Engineer: A glutamine on one of the target's helices sits in the thick of this site, where both hydrogen bonding and packing contacts from the binder converge. The target is an ester cyclase from Deinococcus, and the binder is a 71-residue minibinder.

Target sequence: MSNKNLAYRFAQSLTERDEPGYASLLHPDYVNHNAFAAPGKDGSVSVFFQGFVPALPDFRVTVEDVYEDGDTLIARFKYSGTFTHPLMGYVPTGQPIEMRSIDIWRVQGGLLAEHWDELNTLEVFVQMGAATLNAPAAPEVQA

Starting binder sequence: SKELARRQEKLYKELQAEAEKRLRAKGVEEPDVKGAKFYILVKAVRLARAGLSLAEIREIILEVIDEIEAQ

Folding the sequences together gives this model.
């Protein structure tokens, strides 16, 4: 039986702000390898339902691609919303945020059990007004 | 390790529950309660990554909760 529906339910639960529905997708012994999240299932729930969802009332998650190989589930997501309430202590800009991720899960017993991700984190912090990129120096040209 | 992660999880839940209790008692609305809980969680995780002990994290986060409550 395919586990791909878990990726769609992940996105749907976040878009619909359905915390119990989101939590029901995660294995009780959930392991998240994203070092910035608090450990376990509760840490994953908190990122969204204490962080992004309250901060972006129009938060929406779109599934871009889904792949599976055995118990490995891979999804590409786009997250969007308007930054109107404090997030991680940063003052809201009132401007759009677009976050993109590639997520890898190990599925166990029909539940998301172990997780790795990569995100456009620097770009997101720049969008939030939390970071800036230094201007590069013009290259020195020799004749 | 699993044991360190379990102790951290327990500590973070206790700190978030304390923040929640104090902010709700002051009539803070739910989105702001959730935002404050997440703020202290993120800060606690960053302190742990910087190598602070659980006792040091507890002390610092309780001071942060005091500051938030004073607003």
């Amino acid at each position: 039986m395919s586990n791909k529906n878990l990726a769609y339910r992940f996105a749907q639960s976040l878009t619909e702000r359905d915390e119990p529905g989101y939590a029901s997708l995660l294995h009780p012994d959930y392991v998240n390898h994203n070092a910035f999240a608090a450990p376990g299932k509760d840490g994953s729930v908190s990122v969204f339902f204490q962080g992004f969802v309250p901060a972006l009332p129009d938060f929406r998650v779109t599934v871009e691609d889904v792949y599976e190989d055995g118990d490995t589930l891979i999804a590409r997501f786009k997250y969007s919303g308007t930054f109107t309430h404090p997030l991680m202590g940063y003052v809201p800009t009132g401007q759009p945020i677009e976050m993109r991720s590639i997520d890898i899960w190990r599925v166990q017993g029909g539940l998301l059990a172990e997780h790795w991700d990569e995100l456009n984190t620097l770009e997101v912090f720049v969008q939030m007004g939390a970071a800036t990129l230094n201007a590069p120096a013009a290259p020195e040209v020799q004749a | 390790s699993k044991e360190l992660a379990r102790r951290q999880e327990k500590l973070y839940k206790e700190l978030q529950a304390e923040a929640e209790k104090r902010l709700r008692a002051k009539g803070v609305e739910e989105p702001d309660v959730k935002g404050a809980k997440f703020y202290i969680l993120v800060k606690a995780v960053r302190l742990a990554r910087a190598g602070l002990s659980l006792a040091e994290i507890r002390e610092i986060i309780l001071e942060v909760i005091d500051e938030i409550e004073a607003q």

How do the two fit together?

Analyst: Every structure and outcome here is computed rather than measured, so even a convincing effect on binding remains a prediction. The glutamine is target Q50, in a helical stretch that also presents D42, S46, V47, G51 and P54. Two target loops, A35 to P39 and H85 to G89, complete the site. The binder's first helix supplies polar contacts, and its second does most of the packing. Each mutant is compared with the baseline, meaning the best design so far.

Engineer: What does F38L do, in the binder's second helix?

Analyst: It makes a far poorer predicted binder. Binder F38 nestles against target S46, V47, Q50 and G51 and also reaches L87 and M88, so one ring spans a helix and a loop. With leucine, the binder cannot be placed reliably. A plausible inference is that the smaller side chain fails to fill that space. F38 stays.

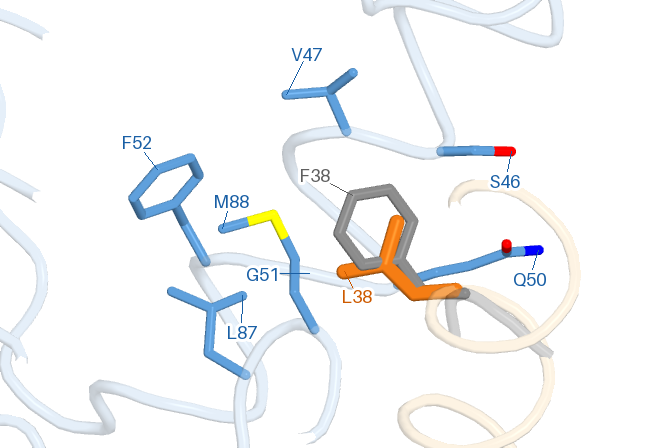
Binder F38L, laid onto the earlier design's pose, with the old side chain gray, the new one orange, and target residues including S46, V47, Q50, L87 and M88 blue. Only one of the repeated predictions is pictured each time, with dashes for its possible hydrogen bonds; the discussion ignores those that don't recur across predictions.

Engineer: And Q16G, in the first helix?

Analyst: That mutant ranks far lower. Binder Q16 forms a hydrogen bond with target Q50, and glycine has no side chain to offer in its place. Glycine also tends to loosen helices. Either effect could matter, but the mutant has no dependable bound arrangement to inspect.

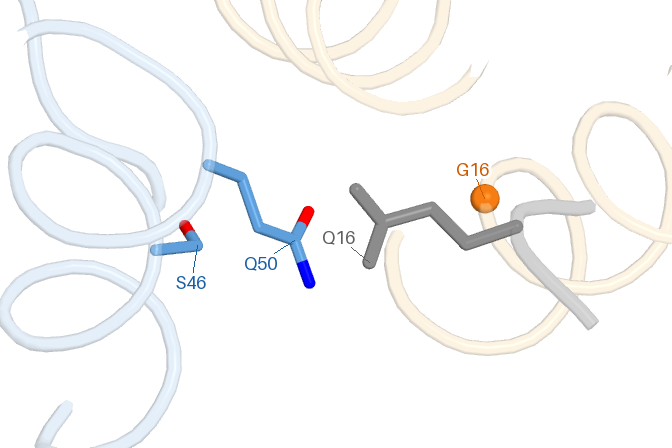
Binder Q16G beside target S46 and Q50.

Engineer: How does L41T, in the second helix, compare?

Analyst: It ranks about level, so the baseline is unchanged. Binder L41 rests against target A38, which the shorter, more polar threonine only grazes. Meanwhile, binder E9 picks up contact with target P39, and binder Y12 with target A38. Those gains may offset the loss, or the leucine contact may contribute little in the first place.

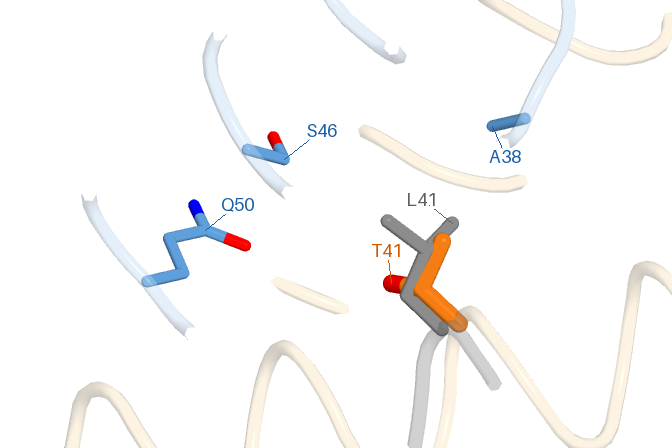
Binder L41T with target A38, S46 and Q50.

Engineer: What about K34L, earlier in the same helix?

Analyst: This substitution is predicted to destabilize the complex severely. Binder K34 lies against target P54, whereas the mutant has no trustworthy placement on the target. Lysine can pack with its long hydrocarbon stem while keeping its charged tip in water. Branched, wholly nonpolar leucine may be unable to play that double role, and lysine is kept.

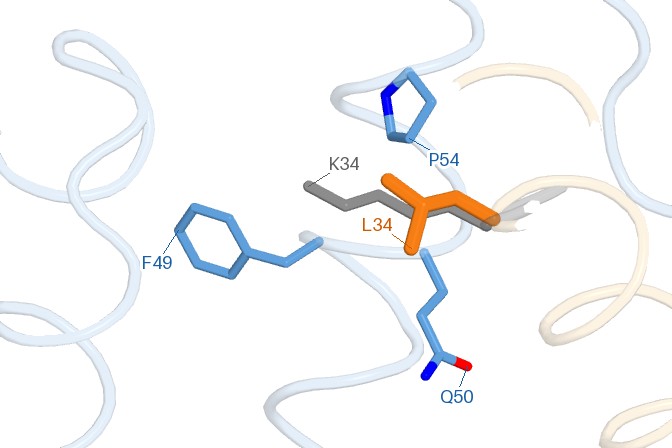
Binder K34L, superimposed on the earlier design's pose, with target F49, Q50 and P54.

Engineer: Back in the first helix, what comes of R7A?

Analyst: The mutant is a better predicted binder and becomes the baseline. Neither arginine nor alanine at this position makes lasting contact with the target. Elsewhere, binder R49 gains a hydrogen bond to the backbone of target A37, and binder K13 loses its packing against target D42 while keeping their salt bridge. Alanine favors helices, so an indirect effect is possible, but contacts at position 7 do not explain the gain.

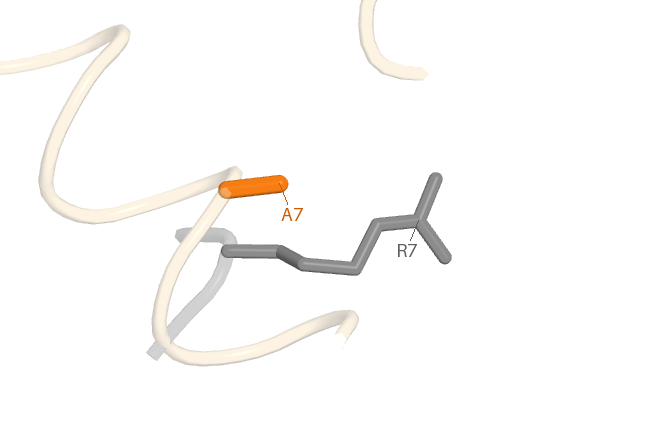
Binder R7A, with no target residue near enough to be drawn.

Engineer: With A7 in place, how does F38Y fare?

Analyst: It ranks far below the baseline. Tyrosine keeps the aromatic ring and adds just a hydroxyl, yet no reliable complex emerges. The space that binder F38 occupies near target V47, L87 and M88 may have neither room nor a polar partner for that group. Taken with the leucine result, this suggests a close match to phenylalanine itself.

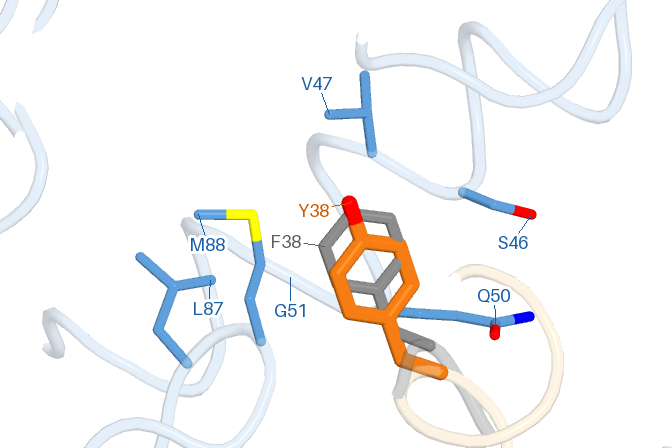
Binder F38Y among target S46, V47, Q50, G51, L87 and M88.

Engineer: And its neighbor in the second helix, K37Q?

Analyst: That is predicted to stabilize the complex, and it is carried forward with R7A. Binder K37 presses against target Q50, while the new glutamine only brushes it. Binder K34 now packs against Q50 instead. Shortening the side chain and removing a positive charge one turn from K34 may let that lysine settle more favorably. A substitution can thus give up contact of its own while a neighbor gains some.

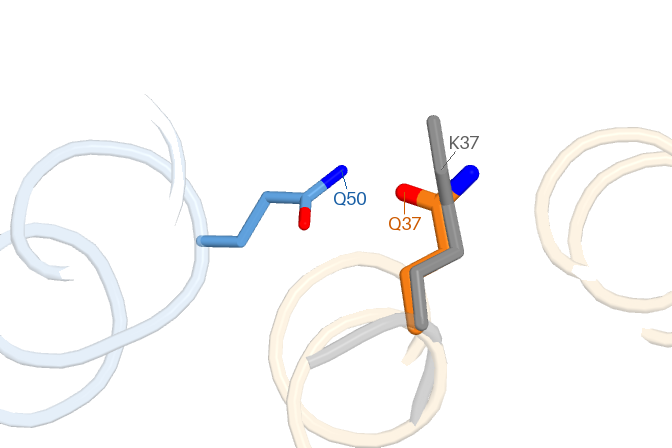
Binder K37Q next to target Q50.

Engineer: What happens with P31L, near the start of the second helix?

Analyst: The result is a much poorer predicted binder. In the baseline, binder P31 sits against target P54 and H85, but the leucine mutant's position on the target is uncertain. Proline is compact, restricts the backbone and is often at home in a helix's first turn. Leucine may disturb both the local shape and the fit, so P31 remains.

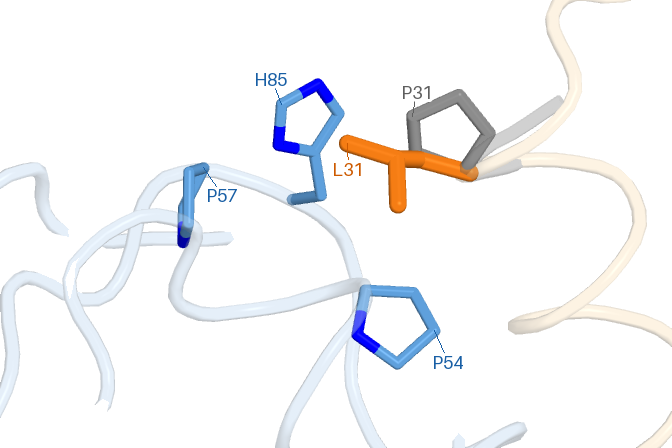
Binder P31L, overlaid on the earlier design's pose, with target P54, P57 and H85.

Engineer: Farther along that helix, what does V42M do?

Analyst: It ranks higher and joins R7A and K37Q in the baseline. Binder V42, which meets target M88 in the starting design, by this stage makes only glancing contact with target F36. Methionine lies along F36, A37 and A38. Its longer, flexible, nonpolar side chain probably reaches a hydrophobic stretch of loop that valine is too short to cover.

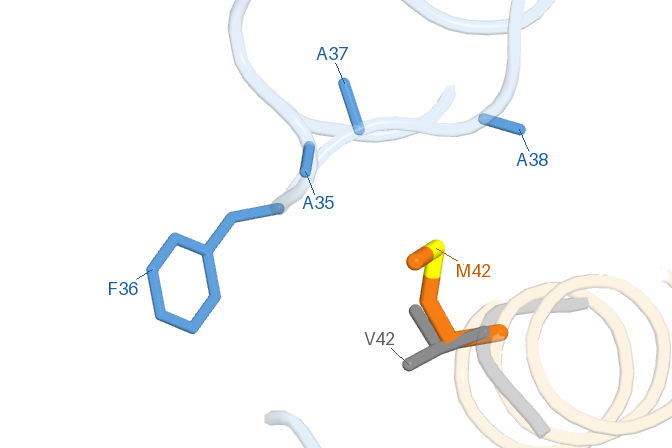
Binder V42M alongside target A35, F36, A37 and A38.

Engineer: How about K13N, in the first helix?

Analyst: It is predicted to destabilize the complex greatly. Binder K13 forms a salt bridge with target D42. Asparagine is neutral and shorter, and it hardly reaches the aspartate. Losing the charge pair is the likeliest explanation, and the baseline keeps its lysine.

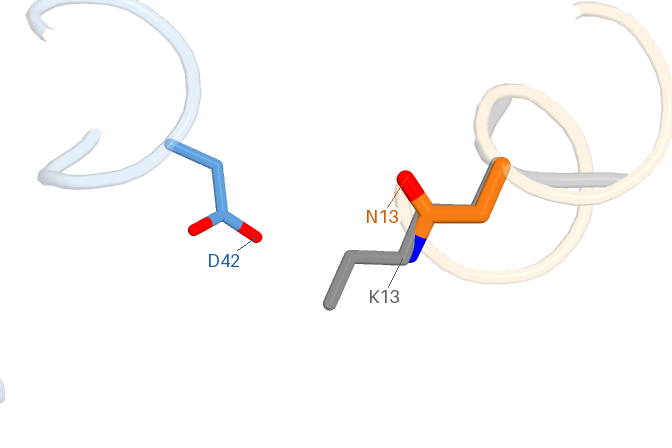
Binder K13N near target D42.

Engineer: What does F38L give on the present baseline?

Analyst: Again, a far poorer predicted binder. This time there is a modelled complex to examine. The leucine retains contact with target S46, V47 and Q50 but loses G51, L87 and M88. Binder Q37 gains a hydrogen bond to target Q50, while binder R49 stops packing against target A35. The pattern supports the idea that phenylalanine matters because it reaches from the target's helix across to the loop.

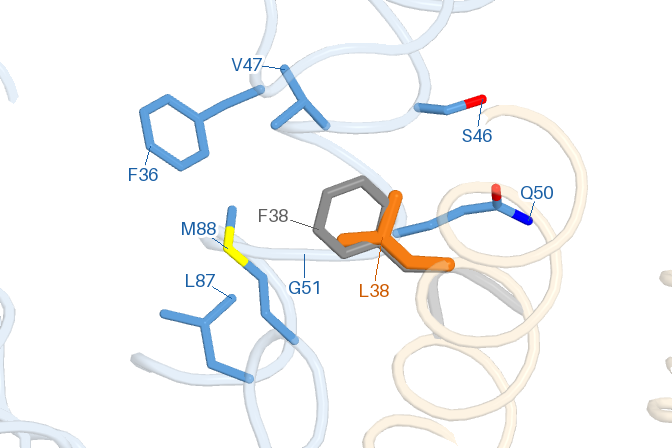
Binder F38L with target F36, S46, V47, Q50, G51, L87 and M88.

Engineer: Toward the far end of the second helix, what is the effect of R49H?

Analyst: The mutant ranks much lower. In this baseline, binder R49 lies against target A35 and hydrogen bonds to its backbone. Histidine scarcely meets A35, and the bond is gone. Binder M42 also trades target A37 and A38 for M88, and binder V45 loses target P39. Arginine's long reach may help hold this whole part of the helix against the loop.

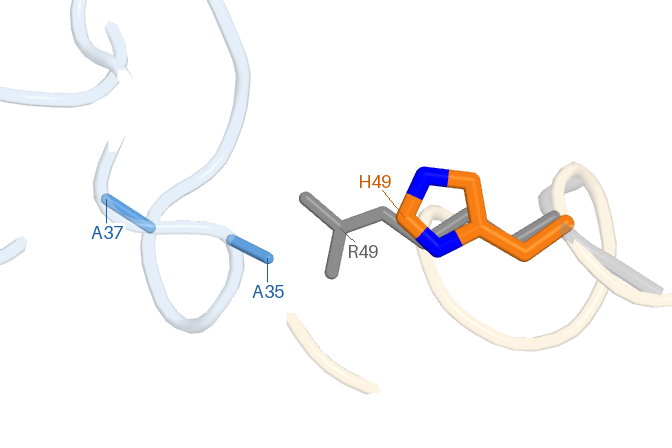
Binder R49H beside target A35 and A37.

Engineer: And Q16M, in the first helix?

Analyst: That is a far poorer predicted binder. Methionine cannot reproduce the amide's hydrogen bond to target Q50, and it only skims S46 and Q50. Binder Q37 now packs against Q50 and hydrogen bonds to it, evidently without compensating. Binder M42 again shifts from target A37 and A38 to M88, and binder V45 loses target P39. Since methionine suits helices well, the missing bond from position 16 is a better common explanation for this and Q16G than helix loosening is.

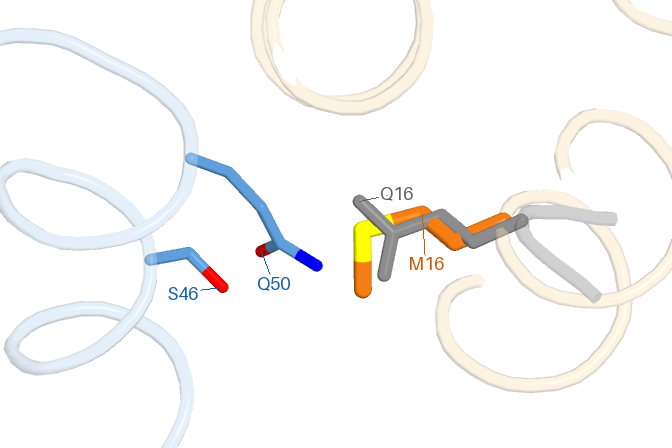
Binder Q16M with target S46 and Q50.

Engineer: What does methionine do in the second helix, as R49M?

Analyst: It is predicted to destabilize the complex strongly. Methionine has much of arginine's length but no side-chain donor for the backbone of target A35, and no charge. The mutant yields no credible docked structure, so its contacts are unknown, but the result suggests that length alone is insufficient here.

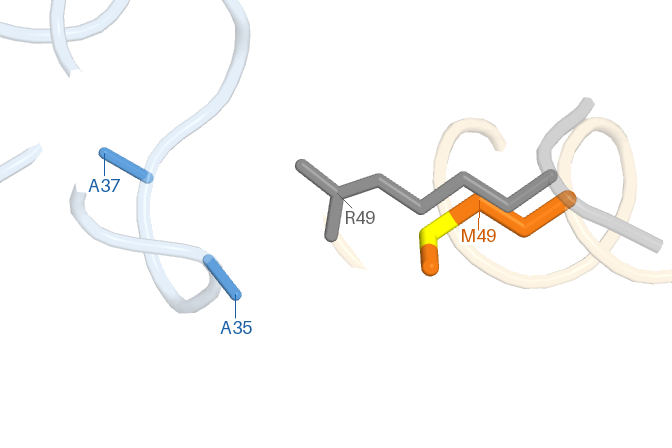
Binder R49M near target A35 and A37.

Engineer: And R49P?

Analyst: Proline also ranks far lower. It keeps no consistent contact with the target, so the interactions with A35 vanish, and binder M42 loses target A38. Proline this late in a helix may distort the backbone as well. What histidine, methionine and proline share is that none is seen to supply arginine's hydrogen bond. R49 stays.

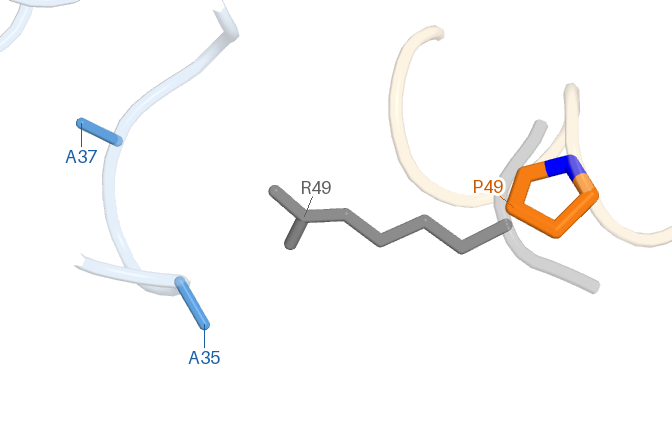
Binder R49P with target A35 and A37.

Engineer: One turn back along that helix, how does V45A do?

Analyst: It is a poorer predicted binder, though the drop is smaller than for the R49 mutants. Binder V45 covers target A38 and P39, whereas alanine reaches only A38. Binder M42 loses its own contact with A38, and binder Y39 gains one with target M88. Trimming the valine probably leaves the loop around P39 less well covered, and the substitution is not kept.

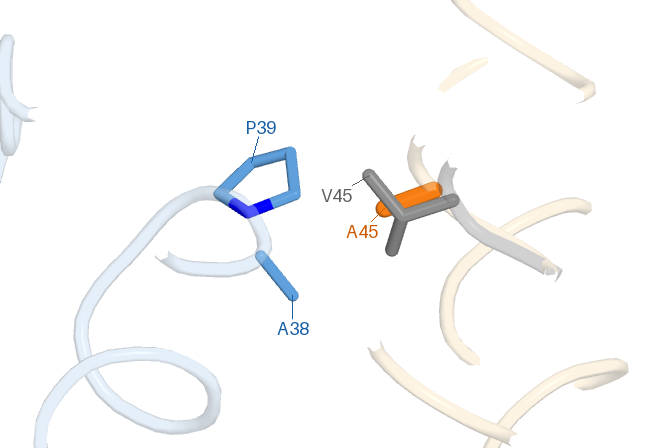
Binder V45A against target A38 and P39.

Engineer: Which design comes out best overall?

Analyst: The one carrying R7A, K37Q and V42M. It is a far better predicted binder than the starting design, and its interface is modelled with confidence.

Final binder sequence: SKELARAQEKLYKELQAEAEKRLRAKGVEEPDVKGAQFYILMKAVRLARAGLSLAEIREIILEVIDEIEAQ

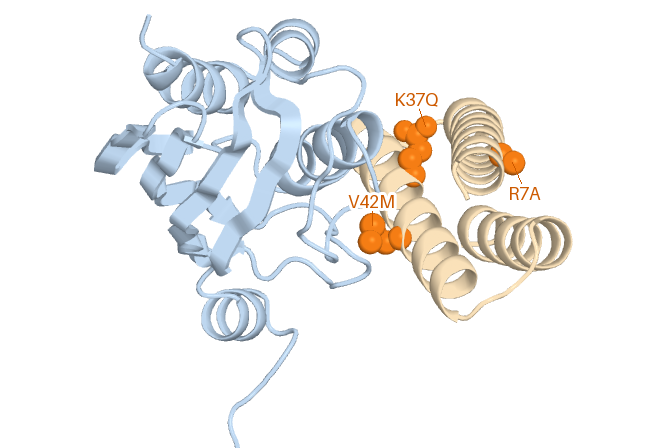
The whole final complex, with the target pale blue, the binder pale orange, and the side chains changed by R7A, K37Q and V42M as orange spheres.

Engineer: So what does this target want from a binder?

Analyst: The predictions favor a closely fitted nonpolar center with specific polar contacts around it. The center needs phenylalanine at binder position 38, spanning the target's helix and the loop at L87 and M88. Methionine at 42 and valine at 45 cover target F36 to P39, and each ranks above the smaller alternative. Near target P54, the preference is for proline at binder 31 and lysine at 34. Binder D32 also hydrogen bonds to target H85, and binder Y39 touches target G89, though no mutant tests either.

The favored polar contacts are a lysine at binder 13 for target D42, a glutamine at 16 for target Q50, and an arginine at 49 for the backbone of target A35. Alanine at binder 7 and glutamine at 37 are preferred to the original positive residues despite little or no direct contact, and position 41 accepts leucine or threonine.

The predictions argue against shrinking F38 or adding a hydroxyl to it, putting leucine at 31 or 34, and trimming V45. They also disfavor replacing K13, Q16 or R49 with side chains that lack the reach, charge or hydrogen-bonding group to meet their partners on the target.